Biochemist: Which surface of the bacterial peptidoglycan-associated lipoprotein Pal does this nanobody cover?

Pal: MCKAQGGVLQSSASQKLGACEVKAVYFGFDDATLEPETRKQLDEDFQCLQQAAFRRAILSGHTDERGTTEYNLALGMRRADAVKKYLAGLGIDFRRLKAVSYGKERPADPGHDEAAWSRNRRVELSTEQ

Starting nanobody: QVQLVESGGGLVQPGGSLRLSCAASGIDITGAILGWYRQAPGKQRELVARSLPYSGTVYADSVKGRFTISRDNDKSTVYLQMNSLKPEDTAVYYCNIKDLGTRSRPDVESWGQGTQVTVSS

Modelled complex:
Amino acid sequence: MCKAQGGVLQSSASQKLGACEVKAVYFGFDDATLEPETRKQLDEDFQCLQQAAFRRAILSGHTDERGTTEYNLALGMRRADAVKKYLAGLGIDFRRLKAVSYGKERPADPGHDEAAWSRNRRVELSTEQ
Amino acid sequence: QVQLVESGGGLVQPGGSLRLSCAASGIDITGAILGWYRQAPGKQRELVARSLPYSGTVYADSVKGRFTISRDNDKSTVYLQMNSLKPEDTAVYYCNIKDLGTRSRPDVESWGQGTQVTVSS
């Protein structure tokens, strides 16, 4: 379970959509693979998205601090795109899904250890009306 | 090679029940999207029920509360329990398995041959 440290300015592990909530999904180091646990959370996020009114869902890719800014922008995009492909495969119109990447620039936890890094390797889900 | 074999269709009176089965071979259905679709004469094929890979199900509005999709990953089989059948449920029912690919493996989608369900008074 990822917990925010004090001083985290932009972290959101979840977003409520009416009576349910969508939750961020997490990744291993240097990896954009959707593991079974990640896919299970996305199945639950999908069900929540299907119950809510929204125009678009934004899938925001993030990395931990290691590596260059350019590399991490690309890795974040690969993570967001993987989530987008999965949700589209479950049945959300691909035109209602937007992948973006913040690379390492928006840490959920600014710390410099594995506990912080594991909380940063994520894709966050949010909606626009 | 993936093969899907549906069974369990037949003729039933309104209000009756049927259980469809779809046996899959050549694929591990764990992690796959499993679905039942149907097509009535002169109509487009429509989604009836879908079992999400790891959590949850989706149903067409017309069958909610009457139909239940389930899966048995160990037996590589997906089921559709159909209760309170109505004449408008008459159709050919198709099993569908969609295994979403990875970065190194393409998506694979497979369909069964279909099994006829006829609801007639």
């Amino acid at each position: 379970m990822c917990k925010a440290q004090g001083g985290v300015l932009q972290s959101s592990a979840s977003q409520k959509l009416g009576a349910c909530e969508v939750k961020a999904v997490y990744f291993g180091f240097d990896d954009a693979t959707l593991e079974p646990e990640t896919r299970k959370q996305l199945d639950e996020d999908f069900q929540c998205l299907q119950q809510a009114a929204f125009r678009r869902a934004i899938l925001s890719g993030h990395t931990d601090e290691r590596g260059t800014t350019e590399y991490n922008l690309a890795l974040g995009m690969r993570r967001a795109d993987a989530v987008k492909k999965y949700l589209a495969g479950l049945g959300i119109d691909f035109r209602r899904l937007k992948a973006v990447s913040y690379g390492k620039e928006r840490p959920a936890d600014p710390g410099h250890d594995e506990a912080a890094w594991s909380r940063n390797r994520r894709v966050e889900l949010s909606t626009e009306q | 090679q993936v093969q899907l074999v549906e069974s369990g269709g037949g003729l039933v009176q309104p209000g009756g029940s049927l259980r469809l089965s779809c046996a899959a071979s050549g694929i591990d259905i764990t992690g796959a999207i499993l679905g039942w679709y149907r097509q009535a004469p002169g109509k487009q094929r429509e989604l009836v029920a879908r079992s999400l890979p790891y959590s949850g199900t989706v149903y067409a509005d017309s069958v909610k509360g009457r139909f239940t999709i389930s899966r048995d990953n160990d037996k590589s089989t997906v089921y559709l329990q159909m209760n309170s059948l109505k004449p408008e449920d008459t159709a050919v029912y198709y099993c569908n398995i969609k295994d979403l690919g990875t970065r190194s493996r393409p998506d694979v989608e497979s369909w069964g041959q279909g099994t006829q369900v006829t609801v007639s008074s």

Structural biologist: Mainly two helices, one rich in charged side chains, the other ending in a hydrophobic patch. All structures and binding effects here are computed, not measured. Numbering is sequential along each chain, without an antibody scheme.

Biochemist: The first trial makes two nanobody swaps, T57E+D107N. What happens?

Structural biologist: Predicted binding is about unchanged. Position 57 only grazes Pal's Gln47 either way. Asn107 gives up the aspartate's salt bridge to Pal's Lys85, suggesting that bridge is dispensable. The starting sequence remains the working design.

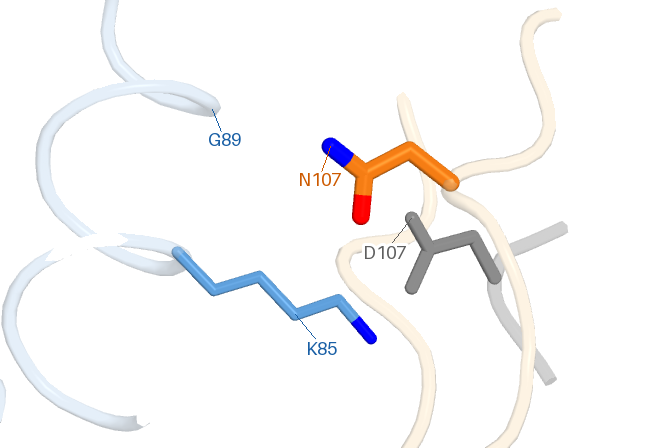
D107N near Pal's Lys85 and Gly89, with the old side chain gray, the new orange and target residues blue. Each close-up shows one of several predicted models, with close polar atoms joined by dashes; the text follows the consensus of the predictions, so the two can differ.

Biochemist: And R50I+G56L?

Structural biologist: The calculation strongly disfavors it and finds no reliable pose. The binder's Arg50 hydrogen-bonds to the backbone of Pal's Leu90, which an isoleucine side chain cannot do, and Leu56 may crowd Pal's Gln47.

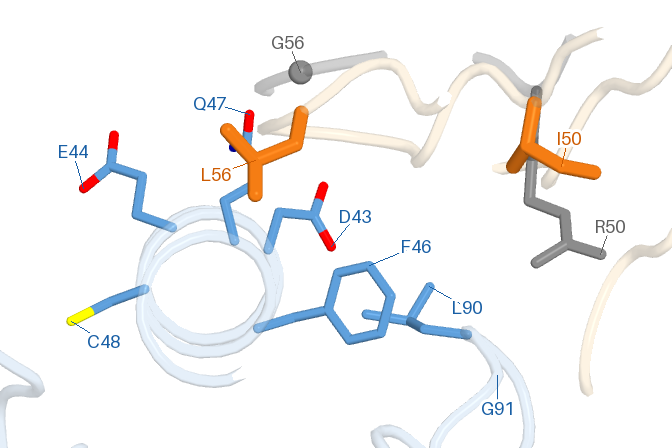
R50I+G56L overlaid on the earlier pose, near Pal's Gln47 and Leu90.

Biochemist: What about L52H+Y54W+L100T?

Structural biologist: It is predicted to weaken binding greatly, leaving the placement uncertain. The binder's Leu52 lies against Pal's Asp43, Phe46 and Gln47, Tyr54 against Pal's Pro36, Arg39 and Lys40, and Leu100 against Pal's Tyr86 and Gly89. Making both leucine sites polar while enlarging the ring could disrupt all that packing.

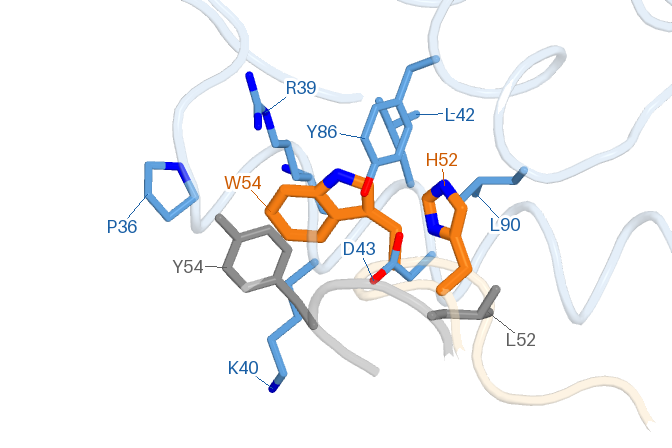
Y54W+L52H overlaid on the earlier pose, near Pal's Pro36, Arg39 and Asp43.

Biochemist: How does S55N+L100F+D107G fare?

Structural biologist: It is heavily disfavored, with no convincing complex predicted. The binder's Ser55 nestles against Pal's Lys40, its backbone hydrogen-bonding to Pal's Asp43 and Gln47. Asparagine might disturb this, but the other swaps could equally be responsible.

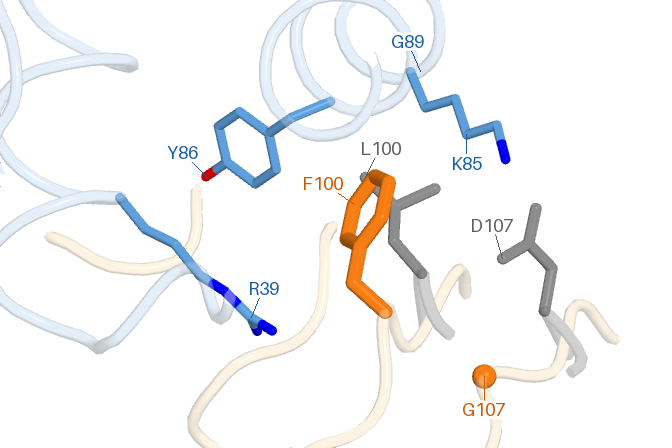
L100F+D107G near Pal's Lys85 and Tyr86.

Biochemist: And L100F in other company, T57S+K98R+L100F?

Structural biologist: That is predicted to weaken binding. Positions 57 and 98 stay peripheral. Phe100 packs against Pal's Lys85 and Tyr86 rather than Tyr86 and Gly89, and its backbone bonds to Pal's Arg39. The binder's Arg50 and Val58 gain packing, but Pro53 loses Pal's Leu90, and Ser55 loses Pal's Lys40 and Gln47. The ring may be shifting the whole nanobody.

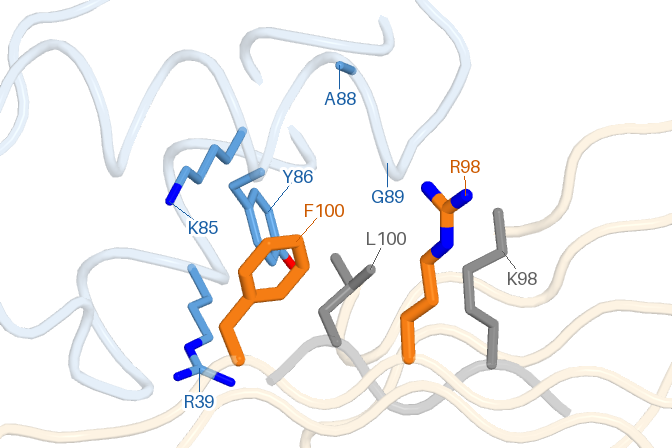
L100F+K98R near Pal's Arg39, Tyr86 and Gly89.

Biochemist: What does I33F+P53V+G56A do?

Structural biologist: Predicted binding weakens sharply, and no clear pose emerges. The binder's Ile33 and Pro53 both rest on Pal's Leu90. Their replacements are hydrophobic too, so shape may matter, though losing the flexible Gly56 could also contribute.

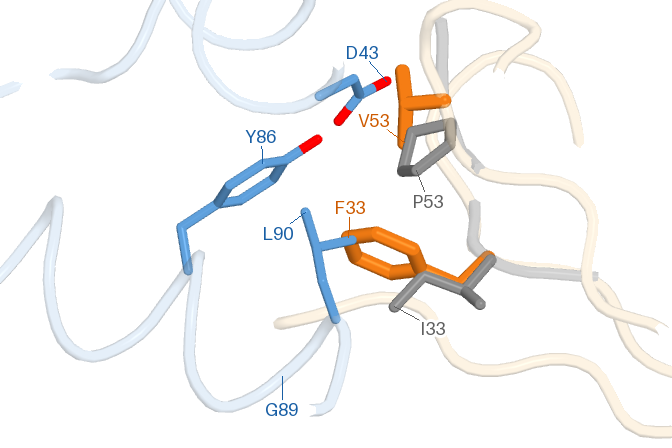
I33F+P53V overlaid on the earlier pose, near Pal's Tyr86 and Leu90.

Biochemist: And S55G+G56N+G101I?

Structural biologist: The calculation strongly disfavors it, without settling on a pose. Moving the glycine may reshape the CDR2 backbone that bonds to Pal's Asp43 and Gln47, while Ile101 adds bulk where glycine only brushes Pal's Lys85.

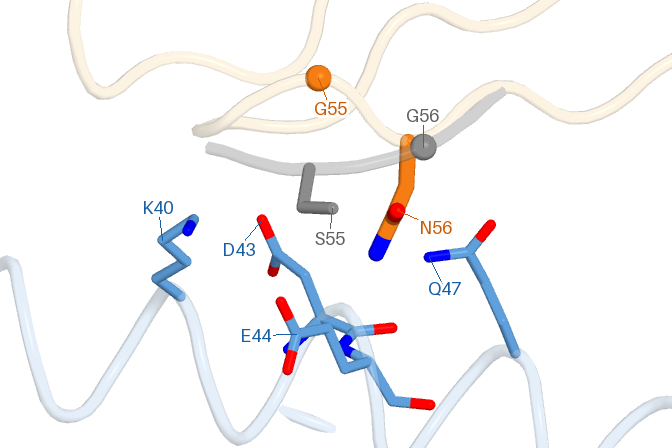
S55G+G56N overlaid on the earlier pose, near Pal's Asp43 and Gln47.

Biochemist: What comes of P53V+R103G?

Structural biologist: Much weaker predicted binding, with no trustworthy placement. Removing the binder's Arg103 should ease repulsion from Pal's Arg78, but any benefit is apparently outweighed, perhaps by a looser CDR3 or the loss of proline's rigid fit against Pal's Leu90.

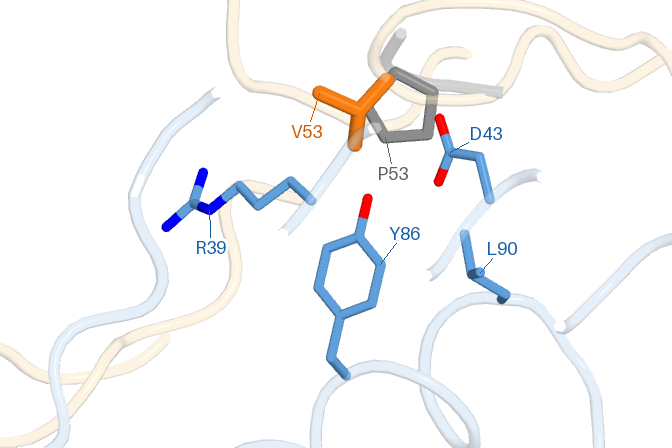
P53V near Pal's Asp43 and Leu90.

Biochemist: How about R50F+L100Y?

Structural biologist: The calculation disfavors that pair heavily and leaves its contacts unresolved. Phenylalanine cannot keep arginine's hydrogen bond to Pal's Leu90, and tyrosine may fit less well than leucine beside Pal's Tyr86 and Gly89.

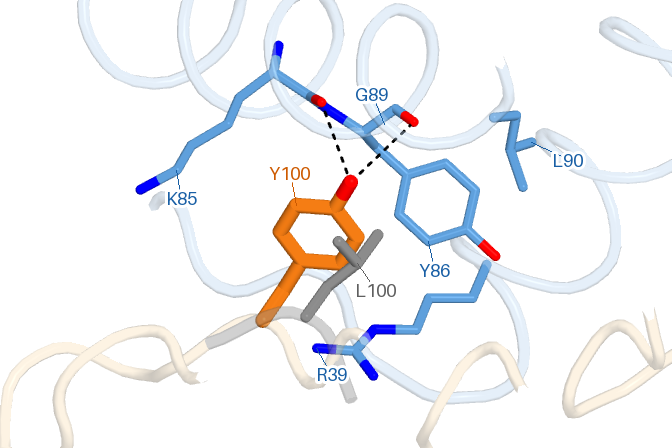
L100Y near Pal's Tyr86 and Gly89.

Biochemist: What happens with P53K+S55V?

Structural biologist: Binding is predicted to weaken greatly, and the pose is uncertain. Lys53 would bring a charge to where proline meets Pal's hydrophobic Leu90, and branched Val55 may strain the backbone that bonds to Pal's Asp43 and Gln47.

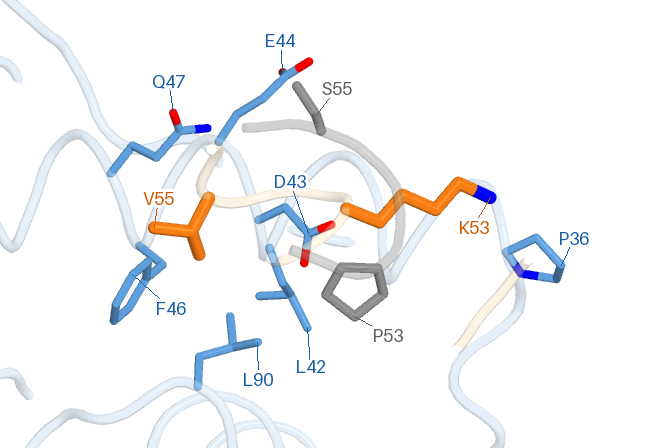
S55V+P53K overlaid on the earlier pose, near Pal's Asp43, Gln47 and Leu90.

Biochemist: And S55Y+R103Q+D107E?

Structural biologist: It is predicted to strengthen binding and becomes the working design. Tyr55 keeps the backbone bond to Pal's Asp43 and leans on Pal's Glu44 instead of Lys40. The binder's Thr57 takes over bonding to Pal's Gln47, while Leu52 loses Pal's Asp43. Neither Gln103 nor Glu107 touches the target steadily, so both the repulsion from Pal's Arg78 and the bridge to its Lys85 disappear. Relieving that repulsion plausibly helps, but no swap is isolated.

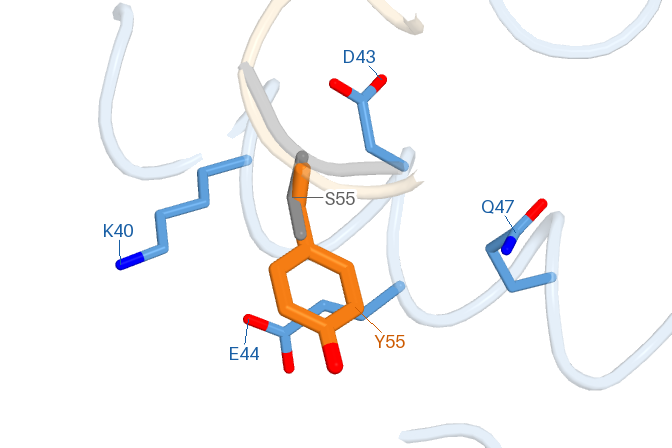
S55Y near Pal's Lys40, Asp43, Glu44 and Gln47.

Biochemist: From there, what does L52Y+G56Q do?

Structural biologist: It is strongly disfavored by the calculation, which yields no dependable complex. Tyrosine may be too large for the spot where the binder's Leu52 meets Pal's Phe46 and Gln47, and Gln56 could restrict the loop's turn.

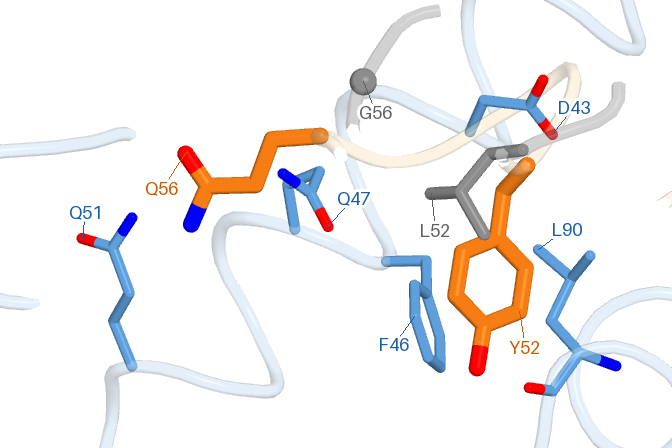
L52Y+G56Q overlaid on the earlier pose, near Pal's Phe46 and Gln47.

Biochemist: And I33M+Y55S?

Structural biologist: The calculation strongly favors it, making it the new working design. Met33 rests on Pal's Leu90, as isoleucine does. The restored Ser55 keeps Pal's Asp43, recovers its Lys40 and Gln47, and hydrogen-bonds to its Glu44, while the binder's Thr57 releases Gln47. Elsewhere on the binder, Leu52 regains Pal's Asp43, Lys98 bonds to the backbone of Pal's Gly89, and Leu100 reaches Pal's Leu90. Flexible methionine and small serine may together let the loops settle closer.

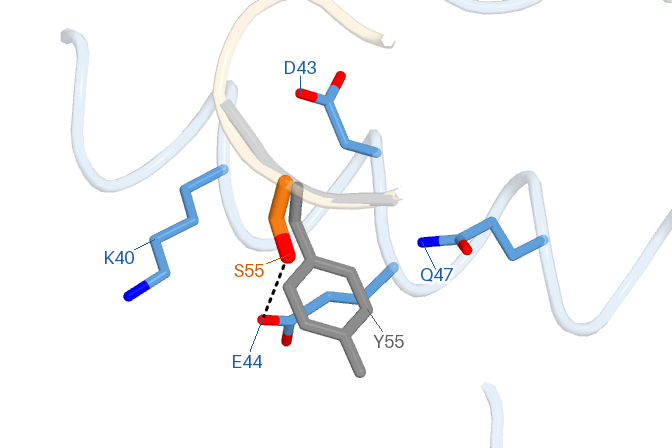
Y55S near Pal's Lys40, Asp43, Glu44 and Gln47.

Biochemist: How does L100S+Q103V fare?

Structural biologist: Predicted binding is far weaker, with no secure placement. Serine probably cannot replace the binder's Leu100 against Pal's Tyr86, Gly89 and Leu90. The binder's Gln103 only skims Pal's Ala32, Arg78 and Ala82, so contacts say little about valine's part.

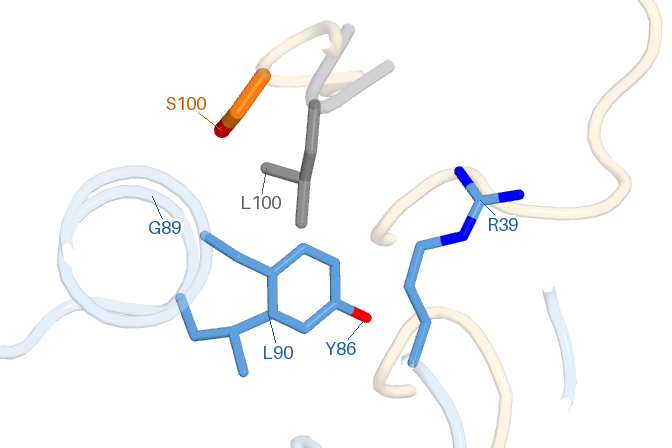
L100S near Pal's Tyr86, Gly89 and Leu90.

Biochemist: What about L52Q+G56I?

Structural biologist: That pair is heavily disfavored, and the calculation cannot place it reliably. Gln52 would put a polar amide where leucine covers Pal's Phe46, and Ile56 may stiffen the turn beside Pal's Gln47.

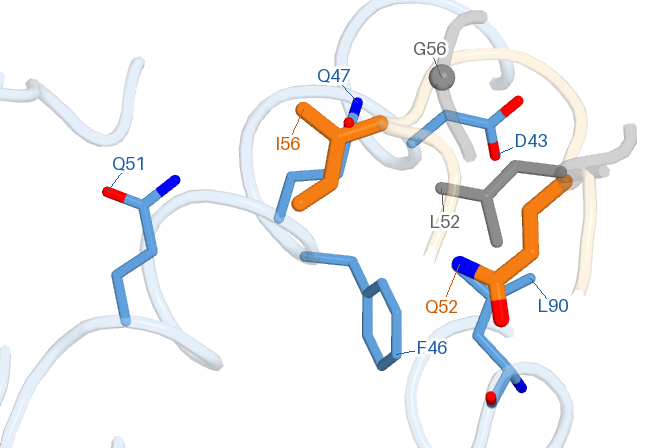
L52Q+G56I overlaid on the earlier pose, near Pal's Asp43, Phe46 and Gln47.

Biochemist: And Y54I+G56H+Q103W?

Structural biologist: It is predicted to weaken binding sharply, leaving the interface undefined. Ile54 lacks the flat ring that spans Pal's Pro36, Arg39 and Lys40. His56 and Trp103 add bulk at sites of light contact, so any of the three could contribute.

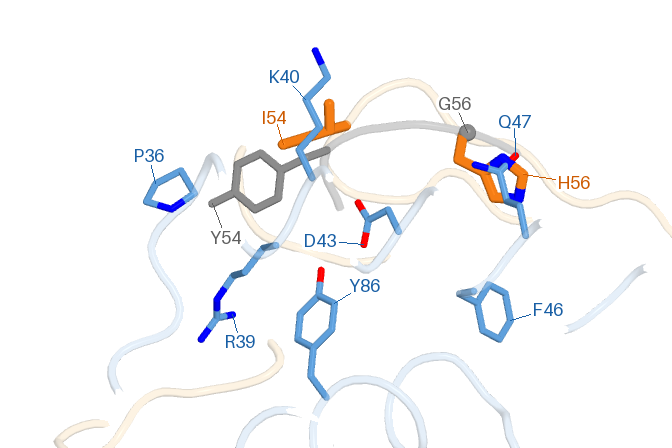
Y54I+G56H overlaid on the earlier pose, near Pal's Pro36, Arg39, Lys40 and Gln47.

Biochemist: What comes of P53V+L100E+T102V?

Structural biologist: The calculation strongly disfavors it and offers no clear pose. Valine replaces the proline seated against Pal's Asp43 and Leu90, and Glu100 would put a charge on the hydrophobic patch, probably at a cost. The binder's Thr102 only grazes Pal's Arg39, so its role is unclear.

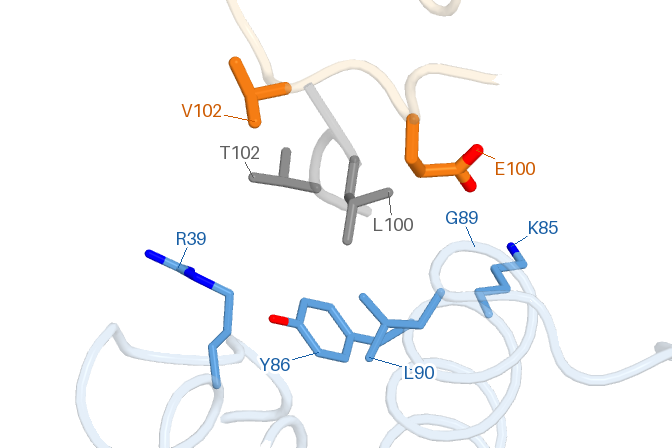
L100E+T102V near Pal's Arg39, Tyr86 and Leu90.

Biochemist: Which design comes out best overall?

Structural biologist: The one carrying I33M+R103Q+D107E, predicted to bind far more strongly than the start, with a confidently modelled interface: QVQLVESGGGLVQPGGSLRLSCAASGIDITGAMLGWYRQAPGKQRELVARSLPYSGTVYADSVKGRFTISRDNDKSTVYLQMNSLKPEDTAVYYCNIKDLGTQSRPEVESWGQGTQVTVSS

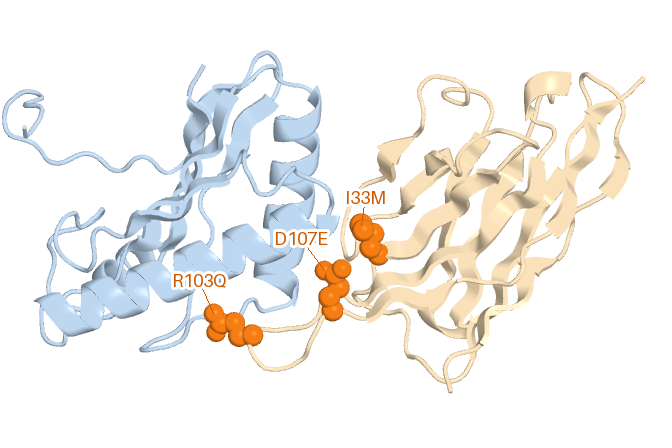
The final complex, with Pal pale blue, the nanobody pale orange and the side chains changed by I33M+R103Q+D107E as orange spheres.

Biochemist: So what does Pal want from a binder?

Structural biologist: The predictions favor nonaromatic, hydrophobic side chains around Pal's Leu90: the binder's Met33, Pro53 and Leu100, with Lys98 bonding to the target backbone nearby. Along the charged helix, they favor Leu52 against Pal's Phe46, the Tyr54 ring across Pal's Pro36, Arg39 and Lys40, and a small, polar Ser55, with the backbones of 54 and 55 bonding to Pal's Asp43. A neutral residue at 103 seems to suit Pal's Arg78, while the salt bridge to its Lys85 appears optional.

They disfavor every variant with an aromatic, polar or charged residue at 100, and every one replacing the binder's Arg50, Leu52, Pro53, Tyr54 or Gly56. Those swaps always come with others, so the individual causes remain inferences, but the pattern argues for preserving the CDR2 turn and the close hydrophobic fit around Pal's Leu90.